# Tuning an antibody Fv against Bacteroidales ThiS

A methionine in a target loop marked this site, sharing a nonpolar surface with an isoleucine and a valine from a nearby strand. The target was ThiS from Bacteroidales, a protein involved in thiamine biosynthesis. Every binding effect and structure described here was computed, not measured.

Target sequence: MKVQVNNKEVEMTPASTLTQLAAQLELPVQGIAIAVNNKMIPRSEWEKFALQENDNLVVIKAACGG

Starting Fv: VH: QVQLQESGPGLVKPSETLSLTCTVSGGSISSGSYIWGWIRQPPGKGLEWIGSIIVGAITSYNPSLKSRVTISVDTSKNQFSLKMNSMTAADTAVYYCARLDILPDPSNPRRIFLAFAYWGQGTLVTVSS VL: QSALTQPPSVSGAPGQRVAISCTGSSAIVGAGYYMHWYQQLPRTAPKLLIYGNSNRPSGVPDRFSGSQSGTSASLVITGLQPEDEADYFCQSDLLSRILAVFGTGTKVTVL

Here is the predicted structure of the unmutated complex.
Amino acid sequence: MKVQVNNKEVEMTPASTLTQLAAQLELPVQGIAIAVNNKMIPRSEWEKFALQENDNLVVIKAACGG
Amino acid sequence: QVQLQESGPGLVKPSETLSLTCTVSGGSISSGSYIWGWIRQPPGKGLEWIGSIIVGAITSYNPSLKSRVTISVDTSKNQFSLKMNSMTAADTAVYYCARLDILPDPSNPRRIFLAFAYWGQGTLVTVSS
Amino acid sequence: QSALTQPPSVSGAPGQRVAISCTGSSAIVGAGYYMHWYQQLPRTAPKLLIYGNSNRPSGVPDRFSGSQSGTSASLVITGLQPEDEADYFCQSDLLSRILAVFGTGTKVTVL
Repeated sequence: MKVQVNNKEVEMTPASTLTQLAAQLELPVQGIAIAVNNKMIPRSEWEKFALQENDNLVVIKAACGG
Repeated sequence: QVQLQESGPGLVKPSETLSLTCTVSGGSISSGSYIWGWIRQPPGKGLEWIGSIIVGAITSYNPSLKSRVTISVDTSKNQFSLKMNSMTAADTAVYYCARLDILPDPSNPRRIFLAFAYWGQGTLVTVSS
Repeated sequence: QSALTQPPSVSGAPGQRVAISCTGSSAIVGAGYYMHWYQQLPRTAPKLLIYGNSNRPSGVPDRFSGSQSGTSASLVITGLQPEDEADYFCQSDLLSRILAVFGTGTKVTVL
């Protein structure tokens, strides 16, 4: 299964969730927001949010200056 | 048609705290699909990003300002706000609120961008004794 | 922090072509980064003019075009009109971070 993350293709196991994607990409626990197909997905929903083929993801990080 | 309107004092004394509010109409601040930001422009100079907030998720600040800046949201009033401590003459500027949108690439639907698509009219803040 | 450098001013006669460069370090311009352009008419708020290097929002005339190559981006105005007299700002977009870096600005004068 292939999805787009920040304009880059990422291979995922079929039926992967946003939580599993975050783990695979080694994303920080805090300071991260994810949008799927132009809709922000609250972190409380990540564990149950199933990704689909060709989903378009934006992973957004705080710039915290440092 | 979303509209943004800044409000707050036009004059602030040195060392005091600036408090500005952006009122959003024609759309909901709590939709979660948008990023809300503050940008300033000293008279006759360029634009400086202050910070942005995704409601219920993250707040991001310009590293050069982060020690003095807080951005907050009041969803019941459909507003977001800027507080900036320890104002000096160098902070005299027009302050804009803006909405940062996720914009698709028409020629490549897998490519997306973040851009300030909607701006308030701006409010001049002068720091003077 | 890192500056995006633009010429302070450019000028042209009505109907002519002007180009505005926007140059920065590879840390804020190049592969994986996207350039946006804003038009600021006198005493008004900035308005999004070009996004994602070359895309025009609805309502922006096709005489405005953008491109990006290496560590430089360019805004081109063809068929220059008197109403195009404004300040123009580039802004780099690093999609993985909310961090907006604006260019130094260019004043376009219509002769």

Numbering is sequential along each chain, with no antibody scheme applied. In the starting model, heavy-chain Ile54 lay against target Met40 and Ile60, and heavy-chain Ile58 covered target Gly31 to Ala33 and Ile60. CDR-H3 reached target Gln4, Asn7 and Val58, while CDR-L3 made backbone hydrogen bonds with target Lys61.

## Heavy-chain R110T and I112W, light-chain R97G

Under heavy-chain R110T and I112W with light-chain R97G, predicted affinity fell sharply. Heavy-chain Arg110 had formed a salt bridge with target Glu9 and a hydrogen bond with Asn54, and heavy-chain Ile112 had rested on target Val58. Light-chain Arg97 had only grazed target Lys61. The mutant could not be placed reliably, and no single mutation could be blamed.

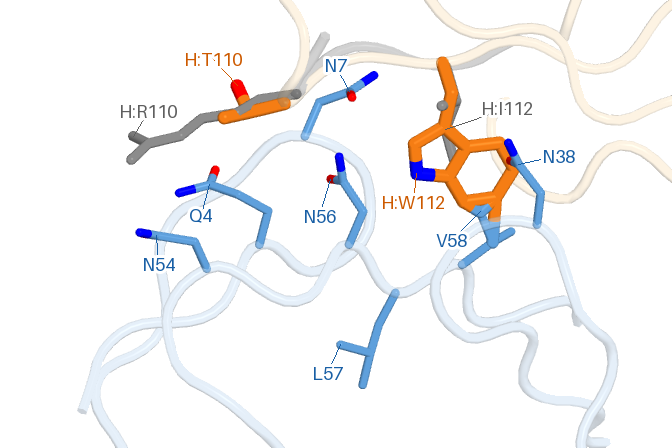
Heavy-chain I112W and R110T, with old side chains in gray, new ones in orange, and target residues including Gln4, Asn7, Asn54 and Val58 in blue. The close-ups each come from a single predicted structure, whose polar contacts are dashed; the description keeps to bonds found in a majority of the models.

## Heavy-chain I58T, S60A and Y61R

Heavy-chain I58T, S60A and Y61R were expected to lower affinity relative to the starting design. These CDR-H2 mutations put a smaller, polar residue where Ile58 had covered nonpolar target surface, and removed the Ser60 hydroxyl that had bonded to the backbone of target Ala63. Heavy-chain Tyr61 had only skimmed the target's tail. No dependable model emerged to show which change mattered.

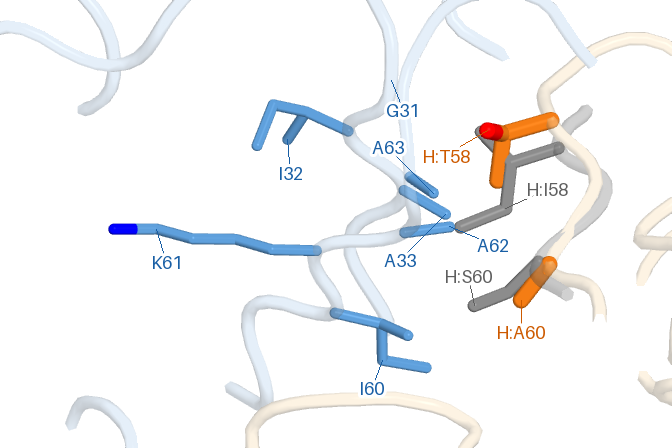
Heavy-chain I58T and S60A beside target Gly31 to Ala33 and Ile60 to Ala63.

## Heavy-chain I112Q

Heavy-chain I112Q was predicted to render the Fv a more potent binder than the starting design. The backbone hydrogen bond to target Asn7 survived, while the side chain moved from target Val58 to Asn56, plausibly a better neighbour for an amide. Heavy-chain Ile102 took up the contact with Val58. This mutant became the best design so far.

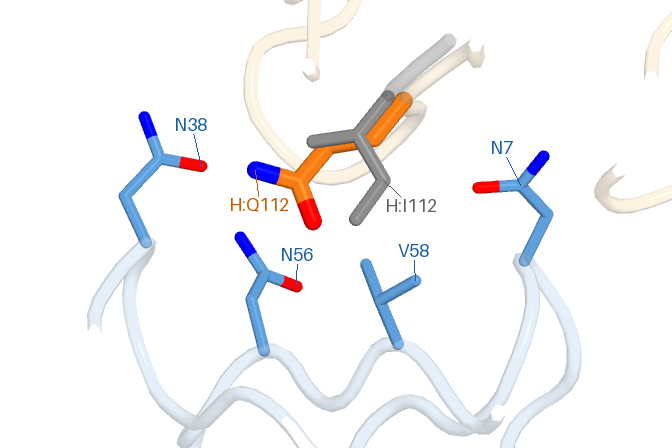
Heavy-chain I112Q with target Asn7, Asn38, Asn56 and Val58.

## Heavy-chain S60G, I102F and Q112Y

Heavy-chain S60G, I102F and Q112Y likely disfavored complex formation, as modelled against the best design so far. The phenylalanine reached target Ala35 and Met40 as well as Asn38 and Val58. However, the glycine lost its hold on target Ala62 and Ala63, the tyrosine lost the backbone bond to target Asn7, and heavy-chain Ser33 let go of the target's Asn38 to Met40 loop. Added packing apparently did not repay the lost hydrogen bonds.

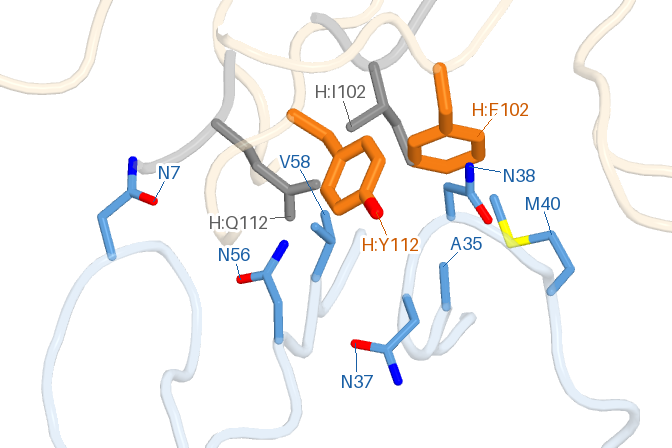
Heavy-chain I102F and Q112Y among target Asn7, Ala35, Asn38, Met40, Asn56 and Val58.

## Heavy-chain S60D and Q112L, light-chain I98M

It seemed that heavy-chain S60D and Q112L with light-chain I98M, placed in the best design so far, were favorable to predicted binding. Heavy-chain Asp60 kept the serine's contacts and also settled against target Ala63, whose backbone NH would suit a carboxylate. Heavy-chain Leu112 made the same contacts as the glutamine, suggesting that an amide was not required, and light-chain Met98 only brushed target Ile60.

Elsewhere, heavy-chain Arg110 gained hydrogen bonds to target Gln4, while CDR-H2 lost backbone bonds to target Cys64 and Gly66. The credit could not be divided, and all three mutations were carried forward.

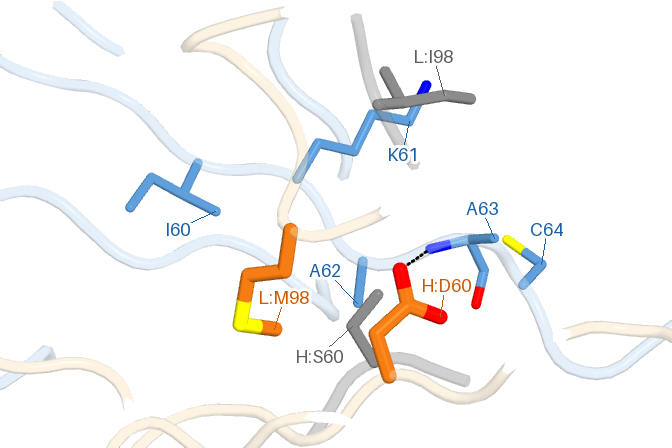
Heavy-chain S60D and light-chain I98M along target Ile60 to Cys64.

## Light-chain R97P

Under light-chain R97P, computed affinity dropped far below that of the best design so far. The arginine had made only glancing contact with target Ile60 and Lys61, whereas the proline rested on target Ala63. Across the interface, heavy-chain Arg110 lost its hydrogen bonds to target Gln4. Proline restricts the backbone and lacks an NH, so it may have reshaped CDR-L3 and shifted the fit.

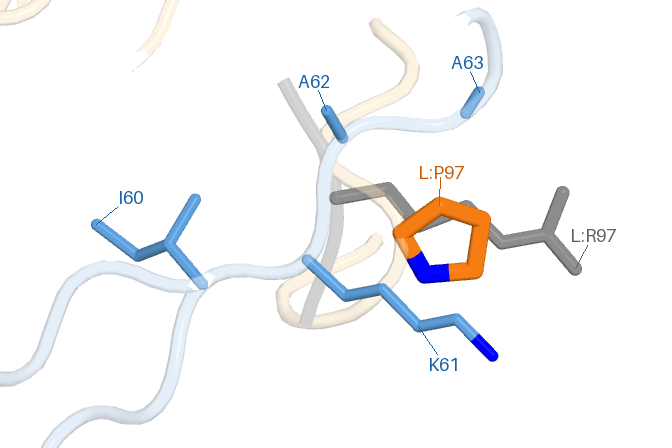
Light-chain R97P beside target Ile60 to Ala63.

## Heavy-chain I58A and D60L, light-chain S96Y

Heavy-chain I58A and D60L with light-chain S96Y were expected to lower affinity greatly. Of the broad target patch under the isoleucine, the alanine reached only Gly31. The leucine touched target Ile60 and Ala62 but could not hydrogen bond to Ala63. The tyrosine engaged target Asn7 and gave up the backbone bond to Lys61. The combined losses probably outweighed the new contacts.

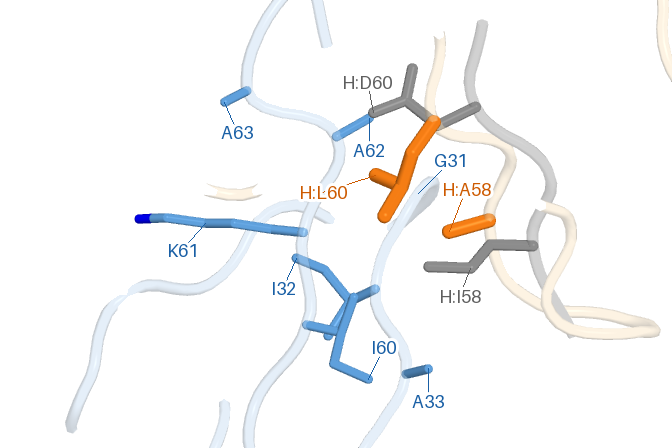
Heavy-chain I58A and D60L with target Gly31 to Ala33 and Ile60 to Ala63.

## Heavy-chain D60G, I102E and R110I

Heavy-chain D60G, I102E and R110I were predicted to leave the Fv far less potent at binding than the best design so far. They removed the side chains that had hydrogen bonded to target Ala63 and Gln4, and put a charge where isoleucine had met target Val58. Any of these could have hurt, but the complex was too uncertain to interpret.

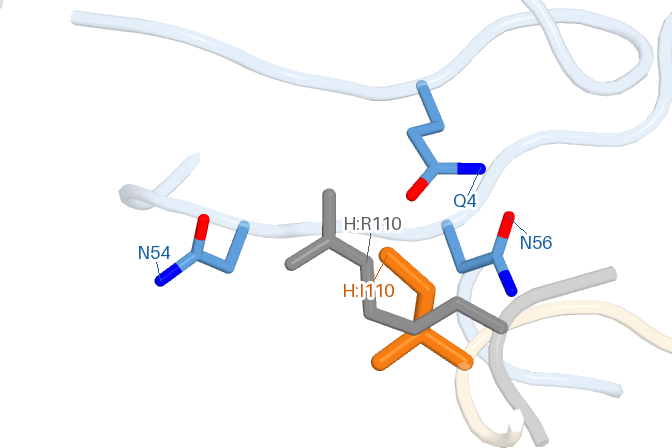
Heavy-chain R110I laid onto the earlier design's pose, with target Gln4, Asn54 and Asn56.

## Heavy-chain R110N

Heavy-chain R110N likely disfavored complex formation, by a large computed margin. The asparagine still touched target Gln4 and kept the backbone bond to target Asn56, but it lost the arginine's backbone and side-chain hydrogen bonds to Gln4. Polarity alone seemed insufficient here, and arginine's reach or charge probably mattered.

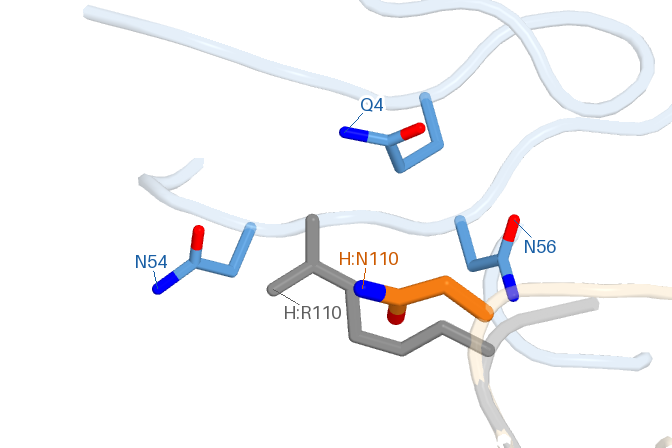
Heavy-chain R110N with target Gln4, Asn54 and Asn56.

## Heavy-chain D60I, light-chain L95H and S96W

Heavy-chain D60I with light-chain L95H and S96W seemed strongly unfavorable to modelled binding. The isoleucine stayed on target Ala62 but lost the hydrogen bond to Ala63. The histidine surrendered the leucine's packing against target Asn6 and Val58, and heavy-chain Ile102 also left Val58. The tryptophan kept the backbone bond to target Lys61 and reached Asn6. Uncovering Val58 and releasing Ala63 were both plausible causes.

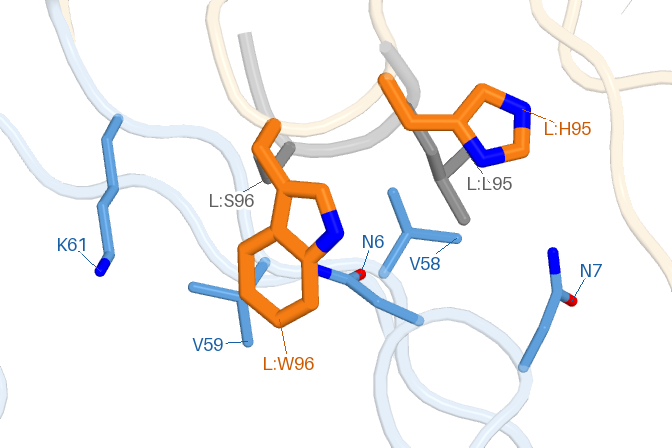
Light-chain L95H and S96W near target Asn6, Asn7, Val58, Val59 and Lys61.

## Heavy-chain G32S

Under heavy-chain G32S, predicted affinity held about steady. The CDR-H1 glycine had scarcely met the target, whereas the serine lay against target Met40 and bonded to it backbone to backbone. Heavy-chain Ile35 also reached Met40, but heavy-chain Ser33 lost its packing against target Asn38. The gains and loss may have cancelled, and the mutation was not kept.

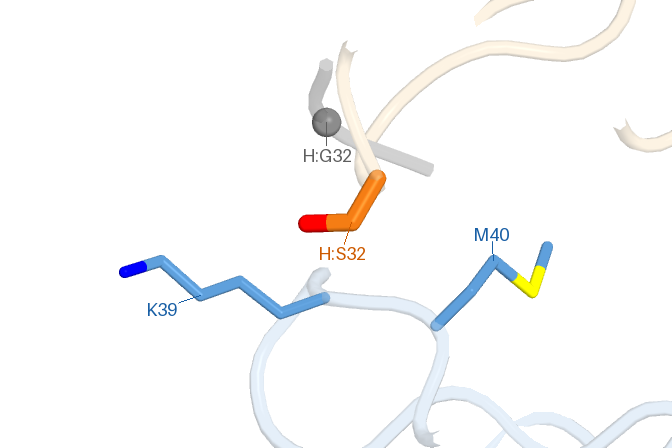
Heavy-chain G32S beside target Lys39 and Met40.

## Heavy-chain I102L

Heavy-chain I102L was expected to lower affinity for the target. Leucine contacted target Val58 as isoleucine had, but heavy-chain Leu112 lost its packing against target Asn56. Because the two isomers differ in branching rather than size, the result suggested that shape mattered in this part of CDR-H3.

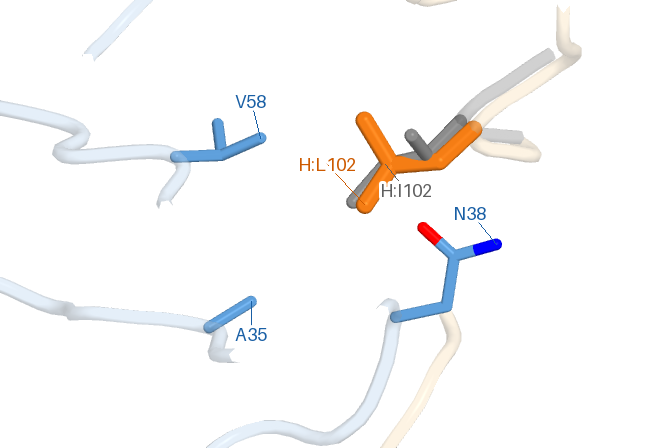
Heavy-chain I102L with target Ala35, Asn38 and Val58.

## Heavy-chain D60T

Heavy-chain D60T was predicted to make the Fv a much less potent binder than the best design so far. Threonine remained against target Ala62 but lost both the packing and the hydrogen bond at Ala63. Light-chain Ser96 also lost its backbone bond to target Lys61. Serine had managed the Ala63 bond with a hydroxyl, so threonine's extra methyl may have prevented the necessary geometry.

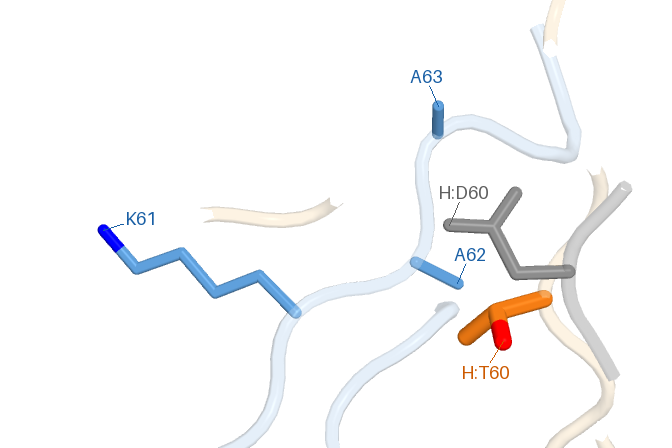
Heavy-chain D60T along target Lys61, Ala62 and Ala63.

## Heavy-chain R111K

Heavy-chain R111K likely favored complex formation, according to the prediction. Both arginine and lysine only grazed target Asn7, and the positive charge was conserved, so the contacts did not explain the gain. The mutation was carried forward.

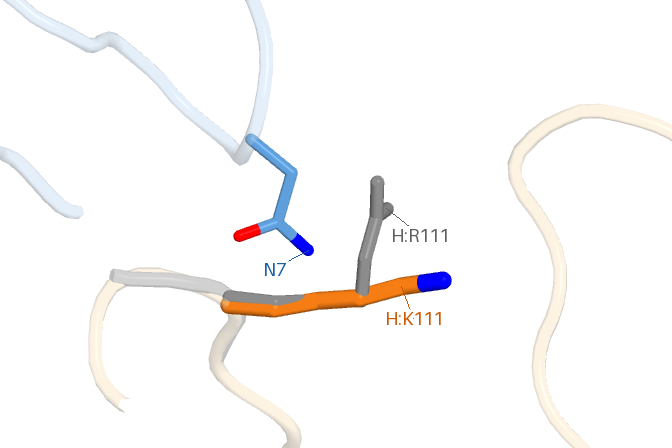
Heavy-chain R111K near target Asn7.

## Heavy-chain I102D

It seemed that heavy-chain I102D, placed in the best design so far, was very unfavorable to predicted binding. The isoleucine had covered target Val58, and the mutant gave no trustworthy bound structure. A short carboxylate probably suited this spot poorly, since it would shed water without finding a partner in the valine side chain.

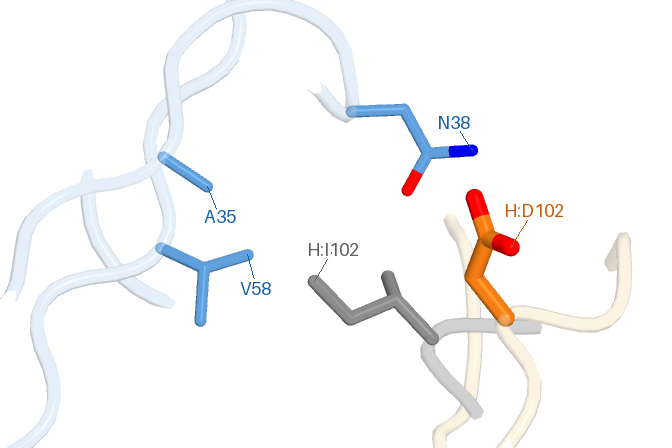
Heavy-chain I102D laid onto the earlier design's pose, with target Ala35, Asn38 and Val58.

## Heavy-chain S60D, R111K and I112L, light-chain I98M

The best design overall carried heavy-chain S60D, R111K and I112L, the latter by way of glutamine, together with light-chain I98M. It was predicted to bind far better than the starting Fv, and its interface was modelled with confidence.

Final Fv: VH: QVQLQESGPGLVKPSETLSLTCTVSGGSISSGSYIWGWIRQPPGKGLEWIGSIIVGAITDYNPSLKSRVTISVDTSKNQFSLKMNSMTAADTAVYYCARLDILPDPSNPRKLFLAFAYWGQGTLVTVSS VL: QSALTQPPSVSGAPGQRVAISCTGSSAIVGAGYYMHWYQQLPRTAPKLLIYGNSNRPSGVPDRFSGSQSGTSASLVITGLQPEDEADYFCQSDLLSRMLAVFGTGTKVTVL

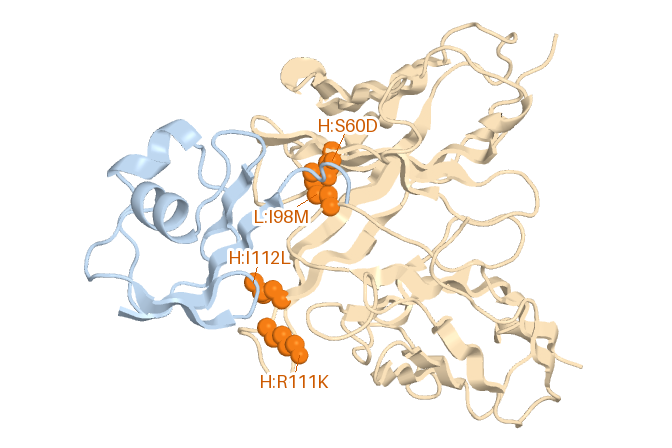
The whole final complex, with the target in pale blue, the Fv in pale orange, and side chains that differ from the start as orange spheres.

## What the predictions favored

The predictions favored aliphatic cover over the target's nonpolar centre: heavy-chain Ile54 and Ile58 around target Ile60, and heavy-chain Ile102 and light-chain Leu95 on target Val58. The evidence was firmest for Ile102, where even leucine fared worse. Ile58 and Leu95 were changed only in combinations, and Ile54 was never varied.

Around that centre, they favored well-placed hydrogen bonds: heavy-chain Asp60 to the backbone of target Ala63, and the long heavy-chain Arg110 to target Gln4 and Asn54. The best design also bonded heavy-chain Ser33 to target Asn38, and the backbones of light-chain Ser96 and heavy-chain Leu112 to target Lys61 and Asn7, respectively. Heavy-chain position 112 accepted glutamine or leucine, and position 111 preferred lysine to arginine for no visible reason.

They argued against an acid at heavy-chain 102, a shorter residue at heavy-chain 110, proline at light-chain 97, and anything at heavy-chain 60 that gave up the bond to target Ala63. Aromatics at heavy-chain 112 or light-chain 96 appeared only in combinations with poorer predicted binding, which made them suspect without isolating their effect.